The starting design was a nanobody modelled against an HTH gntR-type domain-containing protein from Desulfosarcina ovata. Both the structures and the binding verdicts here were computed, not measured.

Target sequence: MKLTRNQSNPLGVKEQIKRQIKGLIESGSLKAGAPIPPSRDLALTLGVNRNTTWAAYRELTKEGWLSTTTGSGTYVNQMKTTVTC

Starting nanobody: EVQLVESGGGVVQPGGSLRLSCAASGSTFSTLLMAWYRQAPGKQRELVALILSLGFTISADSVKGRFTISRVNAKDTVYLQMNSLRPEDTALYYCYMAKFGGPSLVPYWGQGTLVTVSS

Predicted complex (target, then binder):
Amino acid sequence: MKLTRNQSNPLGVKEQIKRQIKGLIESGSLKAGAPIPPSRDLALTLGVNRNTTWAAYRELTKEGWLSTTTGSGTYVNQMKTTVTC
Amino acid sequence: EVQLVESGGGVVQPGGSLRLSCAASGSTFSTLLMAWYRQAPGKQRELVALILSLGFTISADSVKGRFTISRVNAKDTVYLQMNSLRPEDTALYYCYMAKFGGPSLVPYWGQGTLVTVSS
Repeated sequence: MKLTRNQSNPLGVKEQIKRQIKGLIESGSLKAGAPIPPSRDLALTLGVNRNTTWAAYRELTKEGWLSTTTGSGTYVNQMKTTVTC
Repeated sequence: EVQLVESGGGVVQPGGSLRLSCAASGSTFSTLLMAWYRQAPGKQRELVALILSLGFTISADSVKGRFTISRVNAKDTVYLQMNSLRPEDTALYYCYMAKFGGPSLVPYWGQGTLVTVSS
């Protein structure tokens, strides 16, 4: 009966992925210019739909956190990572 | 460099409970998540539950409502609380950690702890 709706999770999976990546960048665990695994690798690891992680990466790119180059992969954007630390 | 040590496995009756523990030693910087996987005889290894470094959790549908993954404030230790156990939960349970390692995620696995739910 005491089924938890884990109410501490008001955001969808995509938003949680975005928060994790931003947090790692802000803390310095992921440095400017560092390569980031492809979104499909995260999807496999997390057991979620590839579209979910792809959308998270796309939004992070549009927001200036990541840069993606065809054939070269995804990297932490240098312009965005000047915020803290 | 990271070592994962599971404990808490054993034999229980259907409907019983067990709590698995996994302690990580070594460097845990850049950890994306920790998780529990299981492999039953004749089946492929499957994700049971994971917890992201900021606390968000995902569980397999087959265990939702019965199993809960959590972390303690000592960091690097995760638990799997297993309630209402069923014979089909019998499996070798593995602790897992994924760290960022540049262009790929770097996996670490424990040796596994056996859970048997016997009638």

Residues are numbered sequentially along each chain, not by an antibody scheme. The nanobody sat mainly on CDR2 and CDR3. In CDR2, Leu52, Ser53 and Leu54 gathered around the target's helical Gln20, Phe56 lay against target Asn9, Val13 and Gln16, and Leu50 met target Leu46. In CDR3, Phe100, Pro103 and Leu105 covered a largely nonpolar surface formed by target Leu24, Leu30, Pro35, Pro37, Leu42 and Thr45. Each round altered the best design so far, called the baseline.

## Round 1: Tyr96Gly

Tyr96, at the base of CDR3, grazed target Thr45. Its substitution with glycine was predicted to be unfavorable for binding. The variant had no reliable pose, and the lost ring may have been supporting the loop as well as touching the target.

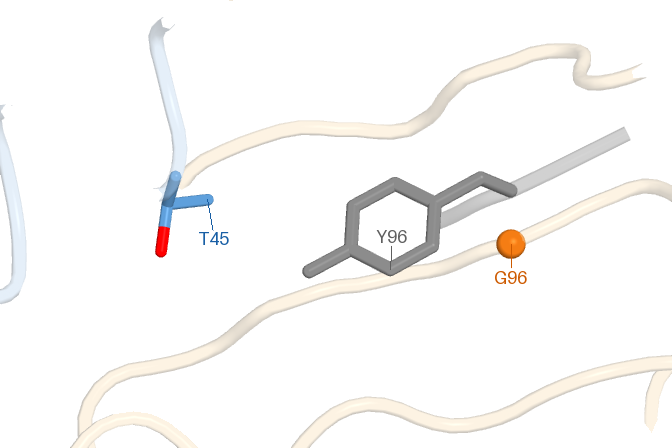
Tyr96Gly near target Thr45, with the old side chain gray, the new one orange and target residues blue, as in all close-ups. These views use one predicted model apiece and draw its polar contacts as dashes; some don't hold up in repeat predictions, and the text doesn't count them.

## Round 2: Ser53Asn

Ser53 in CDR2 hydrogen-bonded to target Gln20 through both backbone and side chain. With asparagine there, the binder was expected to bind about as tightly as the baseline, which stood. The backbone bond survived, and packing against target Leu24 replaced the side-chain bond, apparently an even trade.

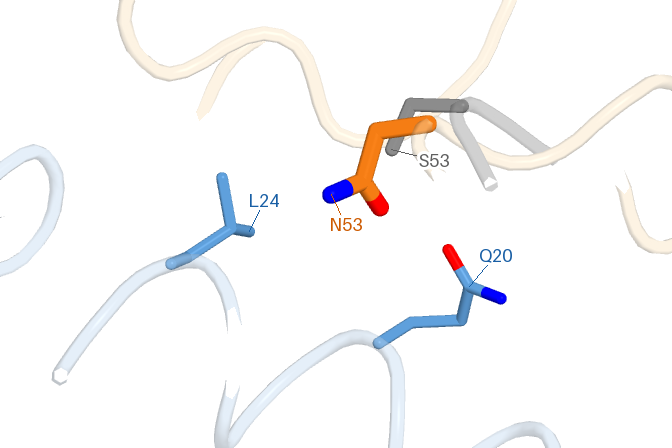
Ser53Asn with target Gln20 and Leu24.

## Round 3: Ser53His

The same Gln20-bonded serine became histidine. Predicted affinity was essentially unchanged, and serine stayed. Histidine kept the backbone bond and lay against target Gly23 and Leu24. Both results suggested that the serine hydroxyl was dispensable.

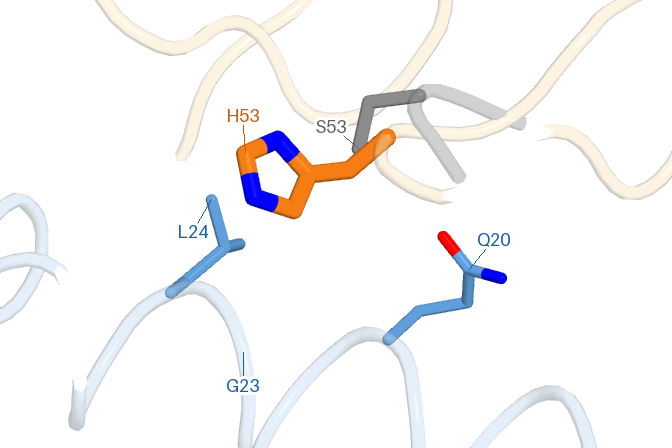
Ser53His with target Gln20, Gly23 and Leu24.

## Round 4: Leu32Pro

Leu32 in CDR1 lightly touched target Gln20 and Leu42. Evaluated in the model, proline came out unfavorable, with no convincing placement of the binder. Proline shortens the nonpolar reach and removes a backbone NH, and either could have mattered.

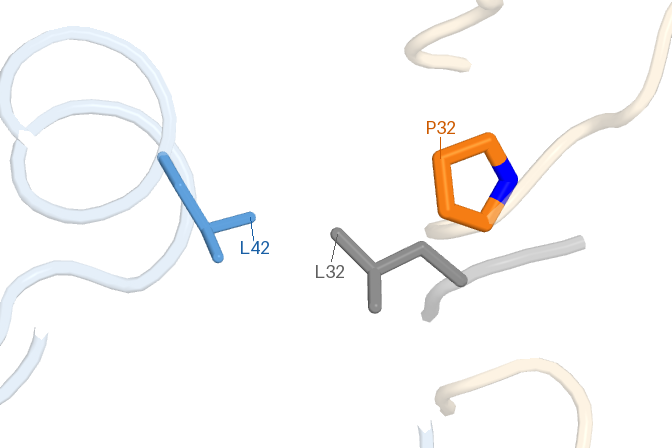
Leu32Pro beside target Leu42.

## Round 5: Gly102Pro

Gly102 in CDR3 skimmed target Pro35, Ile36 and Pro37. Following its substitution with proline, the binder was predicted to hold less tightly. No dependable complex emerged, perhaps because the turn between Phe100 and Pro103 needed backbone angles that proline cannot adopt.

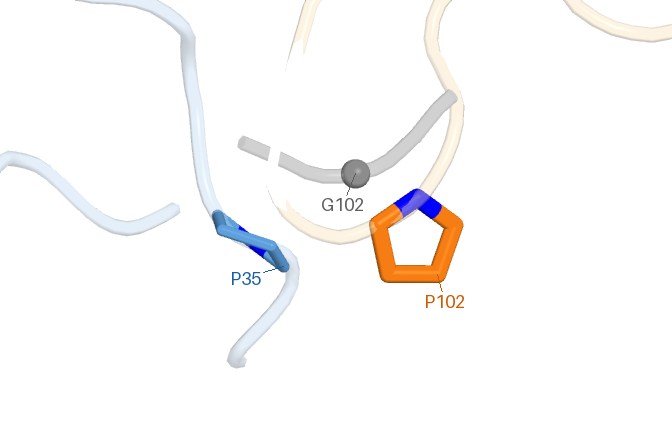
Gly102Pro beside target Pro35.

## Round 6: Thr31Pro and Phe100Tyr

Thr31 in CDR1 brushed target Leu24, while Phe100 in CDR3 nestled against target Leu24, Leu30 and Pro37. With both substitutions, weaker binding was expected, and the pose became uncertain. Proline might have distorted CDR1, or a hydroxyl might have suited the greasy patch poorly, but the effects could not be separated.

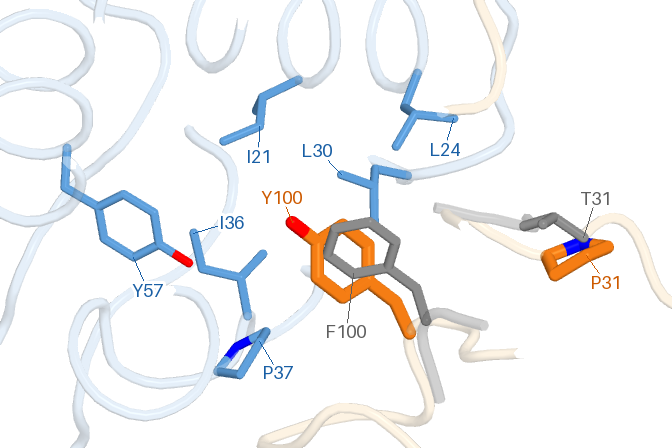
Phe100Tyr and Thr31Pro with target Ile21, Leu24, Leu30, Ile36, Pro37 and Tyr57.

## Round 7: Leu32Gln and Tyr96Val

Leu32 lay at the edge of target Gln20 and Leu42, and Tyr96 just reached target Thr45. The computed verdict on this pair was unfavorable, without a trustworthy pose. Neither substitution could be blamed alone, though together with rounds 1 and 4 this hinted that the original large, hydrophobic side chains were useful.

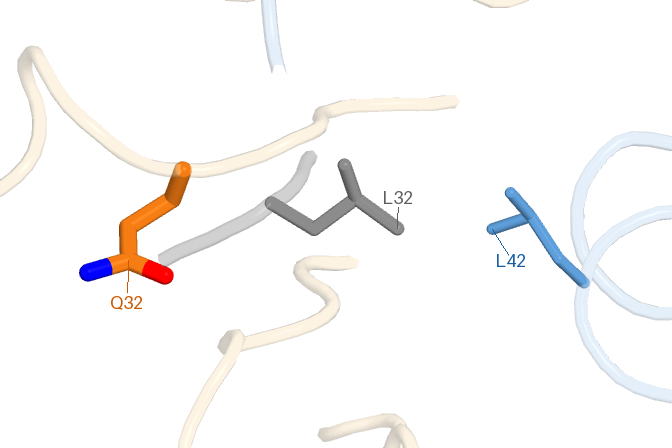
Leu32Gln beside target Leu42.

## Round 8: Ser104Asp

Ser104 in CDR3 made slight contact with target Pro37. After the change to aspartate, the binder was predicted to bind less tightly and could not be placed with confidence. A carboxylate is costly to desolvate beside prolines, which offer it no hydrogen-bond donor.

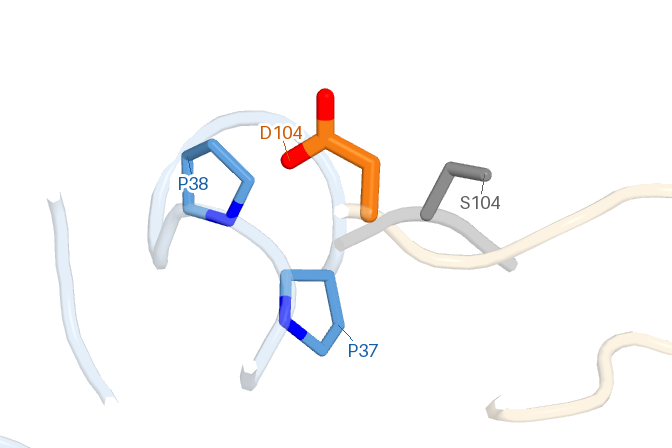
Ser104Asp with target Pro37 and Pro38.

## Round 9: Leu33Ala

Leu33 in CDR1 grazed target Thr45 and Leu46. With alanine, the binder was expected to bind more tightly, and this became the baseline. Ala33 retained only a light touch on Leu46, but the binder's Leu105 gained packing against target Asp41. Removing bulk may have let CDR3 settle more closely against that helix.

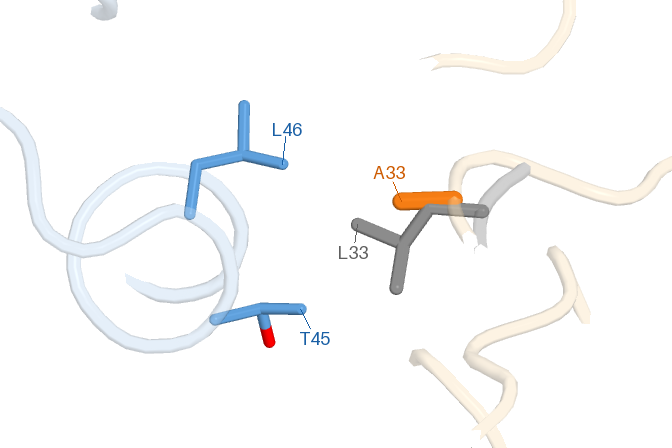
Leu33Ala with target Thr45 and Leu46.

## Round 10: Ser30Tyr

Ser30 in CDR1 sat at the fringe of target Leu24 and Ser29. Tyrosine was judged unfavorable for predicted binding and was dropped. Its ring rested on target Ser29, while the binder's Phe29 lost its own packing there. The new contact seems merely to have displaced an old one.

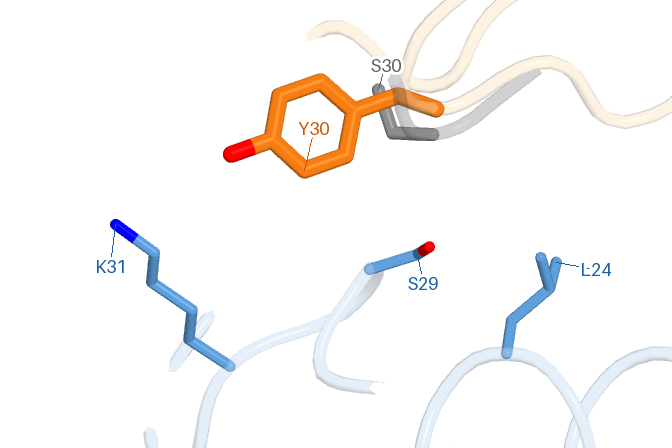
Ser30Tyr with target Leu24, Ser29 and Lys31.

## Round 11: Phe56Trp

Phe56 in CDR2 lay against target Val13 and Gln16. Following substitution with tryptophan, modelled binding was tighter, and the variant became the baseline. Trp56 contacted target Arg5, Gln7, Val13 and Val48, and its backbone hydrogen-bonded to Gln16.

The interface shifted around it. The binder's Leu54 and Asp61 gained contacts with target Gln16 and Lys2 respectively, Ser53 and Leu54 lost their backbone bonds to target Gln20, and Phe29 eased off target Ser29. The broader indole probably filled the space by the two valines well enough to outweigh those losses.

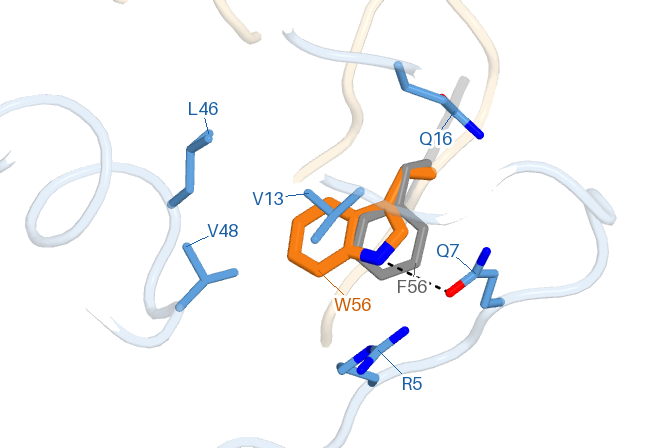
Phe56Trp, with the old binder laid onto the new pose, among target Arg5, Gln7, Val13, Gln16, Leu46 and Val48.

## Round 12: Phe29Ser

The binder's Phe29, in CDR1, now only brushed target Ser29. With serine in its place, binding was expected to be about as tight, so the baseline stood. The new residue touched target Leu24 and Ser29 lightly, suggesting that the ring had contributed little at this rim.

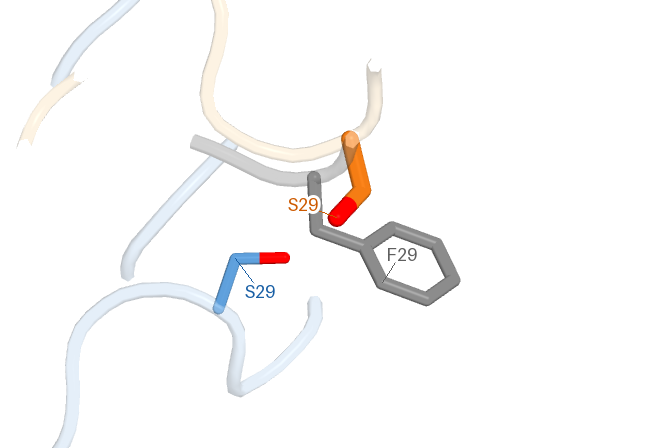
Phe29Ser beside target Ser29.

## Round 13: Thr31Gln and Ile58Arg

Thr31 in CDR1 by now made a backbone hydrogen bond to target Gln20, and Ile58 in CDR2 leaned on target Leu3 and Arg5. The pair was predicted to favor binding, and both were carried forward. Gln31 kept the backbone bond, while Arg58 lay against target Gly47 and hydrogen-bonded to its backbone.

The binder's Phe100 gained target Ile36, whereas Leu47 left target Leu3, Trp56 left target Arg5, and Ser53 lost its remaining bond to Gln20. Arginine is well suited to an exposed carbonyl at a helix end, a plausible source of the gain, but neither substitution was tested alone.

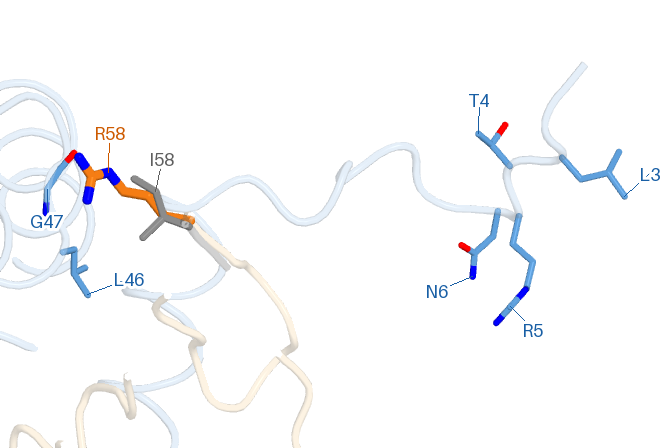
Ile58Arg with target Leu3, Thr4, Arg5, Asn6, Leu46 and Gly47.

## Round 14: Ala98Leu

Ala98 in CDR3 just reached target Thr45. Following the change to leucine, predicted binding weakened, and alanine stayed. Leu98 pressed on Thr45 and the binder's Ser53 regained a bond to target Gln20, but Phe100 lost target Leu42. The extra bulk may have propped CDR3 away from its hydrophobic seat.

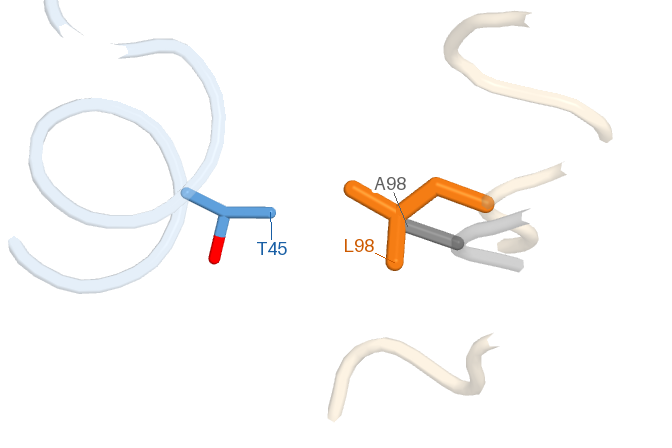
Ala98Leu beside target Thr45.

## Round 15: Leu52Arg

Leu52 in CDR2 rested against target Leu46. With arginine, the binder was expected to bind much less tightly, and no credible pose remained. The likely cost was forcing a long, charged side chain into a nonpolar contact within the interface.

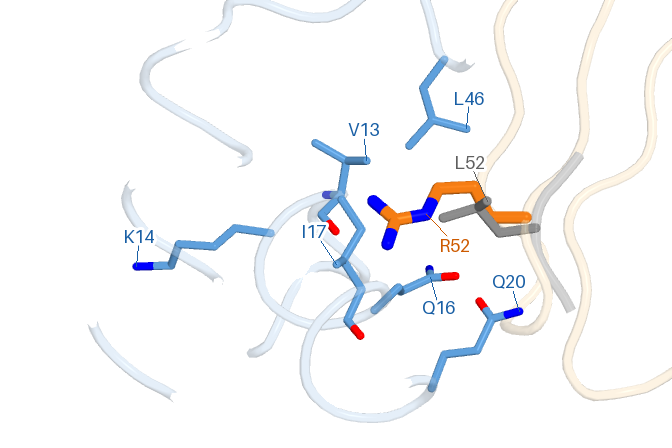
Leu52Arg, laid onto the earlier design's pose, with target Val13, Lys14, Gln16, Ile17, Gln20 and Leu46.

## Round 16: Phe29Ser and Ser53Asn

The binder's Phe29 skimmed target Leu24 and Ser29, and Ser53 only grazed target Gln20. The computed effect of substituting both was neutral, and neither was kept. The new serine made the same light contacts, Asn53 packed against Gln20, and Phe100 lost target Ile36. Both positions again appeared tolerant.

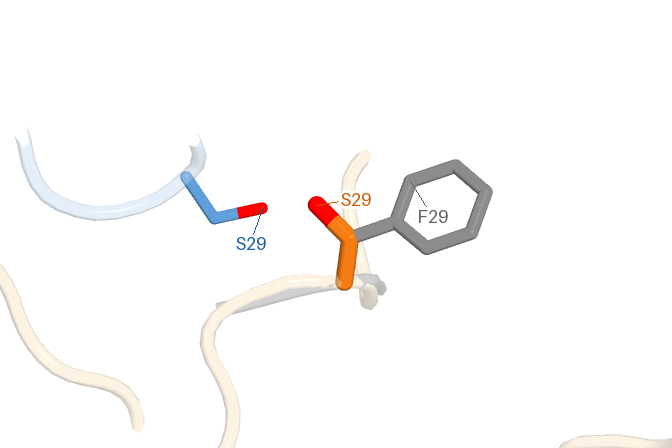
Phe29Ser next to target Ser29.

## Round 17: Gly101Arg

Gly101 in CDR3 had no persistent contact with the target. Following substitution with arginine, the binder was predicted to bind far less tightly, and its placement became unreliable. Contacts did not explain this, though glycine may have allowed the loop shape that seated Phe100.

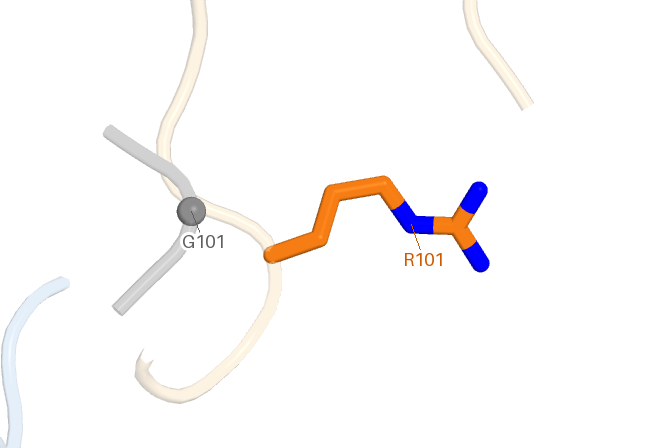
Gly101Arg laid onto the earlier design's pose, with no target residue close enough to draw.

## What this target wants

The best design came from round 13 and carried Thr31Gln, Leu33Ala, Phe56Trp and Ile58Arg. It was predicted to bind far better than the start, with a confidently modelled interface.

Final nanobody: EVQLVESGGGVVQPGGSLRLSCAASGSTFSQLAMAWYRQAPGKQRELVALILSLGWTRSADSVKGRFTISRVNAKDTVYLQMNSLRPEDTALYYCYMAKFGGPSLVPYWGQGTLVTVSS

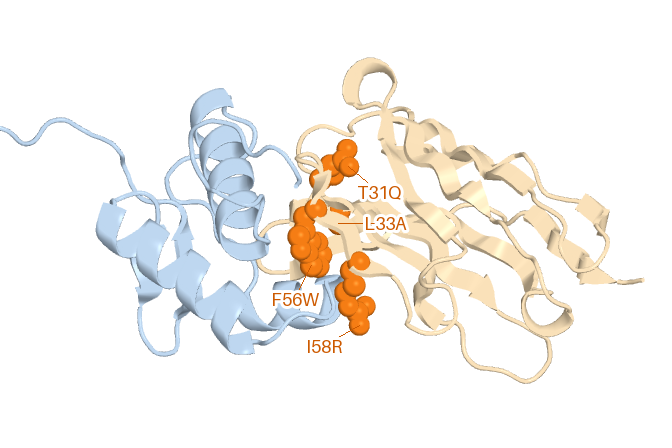
The whole final complex, with the target pale blue, the binder pale orange and side chains differing from the start as orange spheres.

The predictions favored a hydrophobic core. The binder's Phe100 covered target Ile21, Leu24, Leu30, Ile36, Pro37 and Leu42, flanked by Pro103 on target Pro35, Leu105 on target Pro37 and the Asp41 to Thr45 stretch, and Tyr96 on target Thr45. Binder leucines 32, 50 and 52 converged on target Leu46, and a broad aromatic at 56 suited target Val13 and Val48.

Polar anchoring relied heavily on backbone atoms. The main chain of binder residues 31 and 32 bonded to target Gln20, and that of 55 and 56 to target Gln16, while Arg58, adopted together with Gln31, reached the backbone of target Gly47.

The models preferred small residues at binder positions 33 and 98 and glycine at 101 and 102, and tolerated the changes tried at 29 and 53. They disfavored arginine at 52 or 101, aspartate at 104, proline at 32 or 102, glycine at 96, and added bulk at 30 or 98, where a new contact came at the expense of an existing one.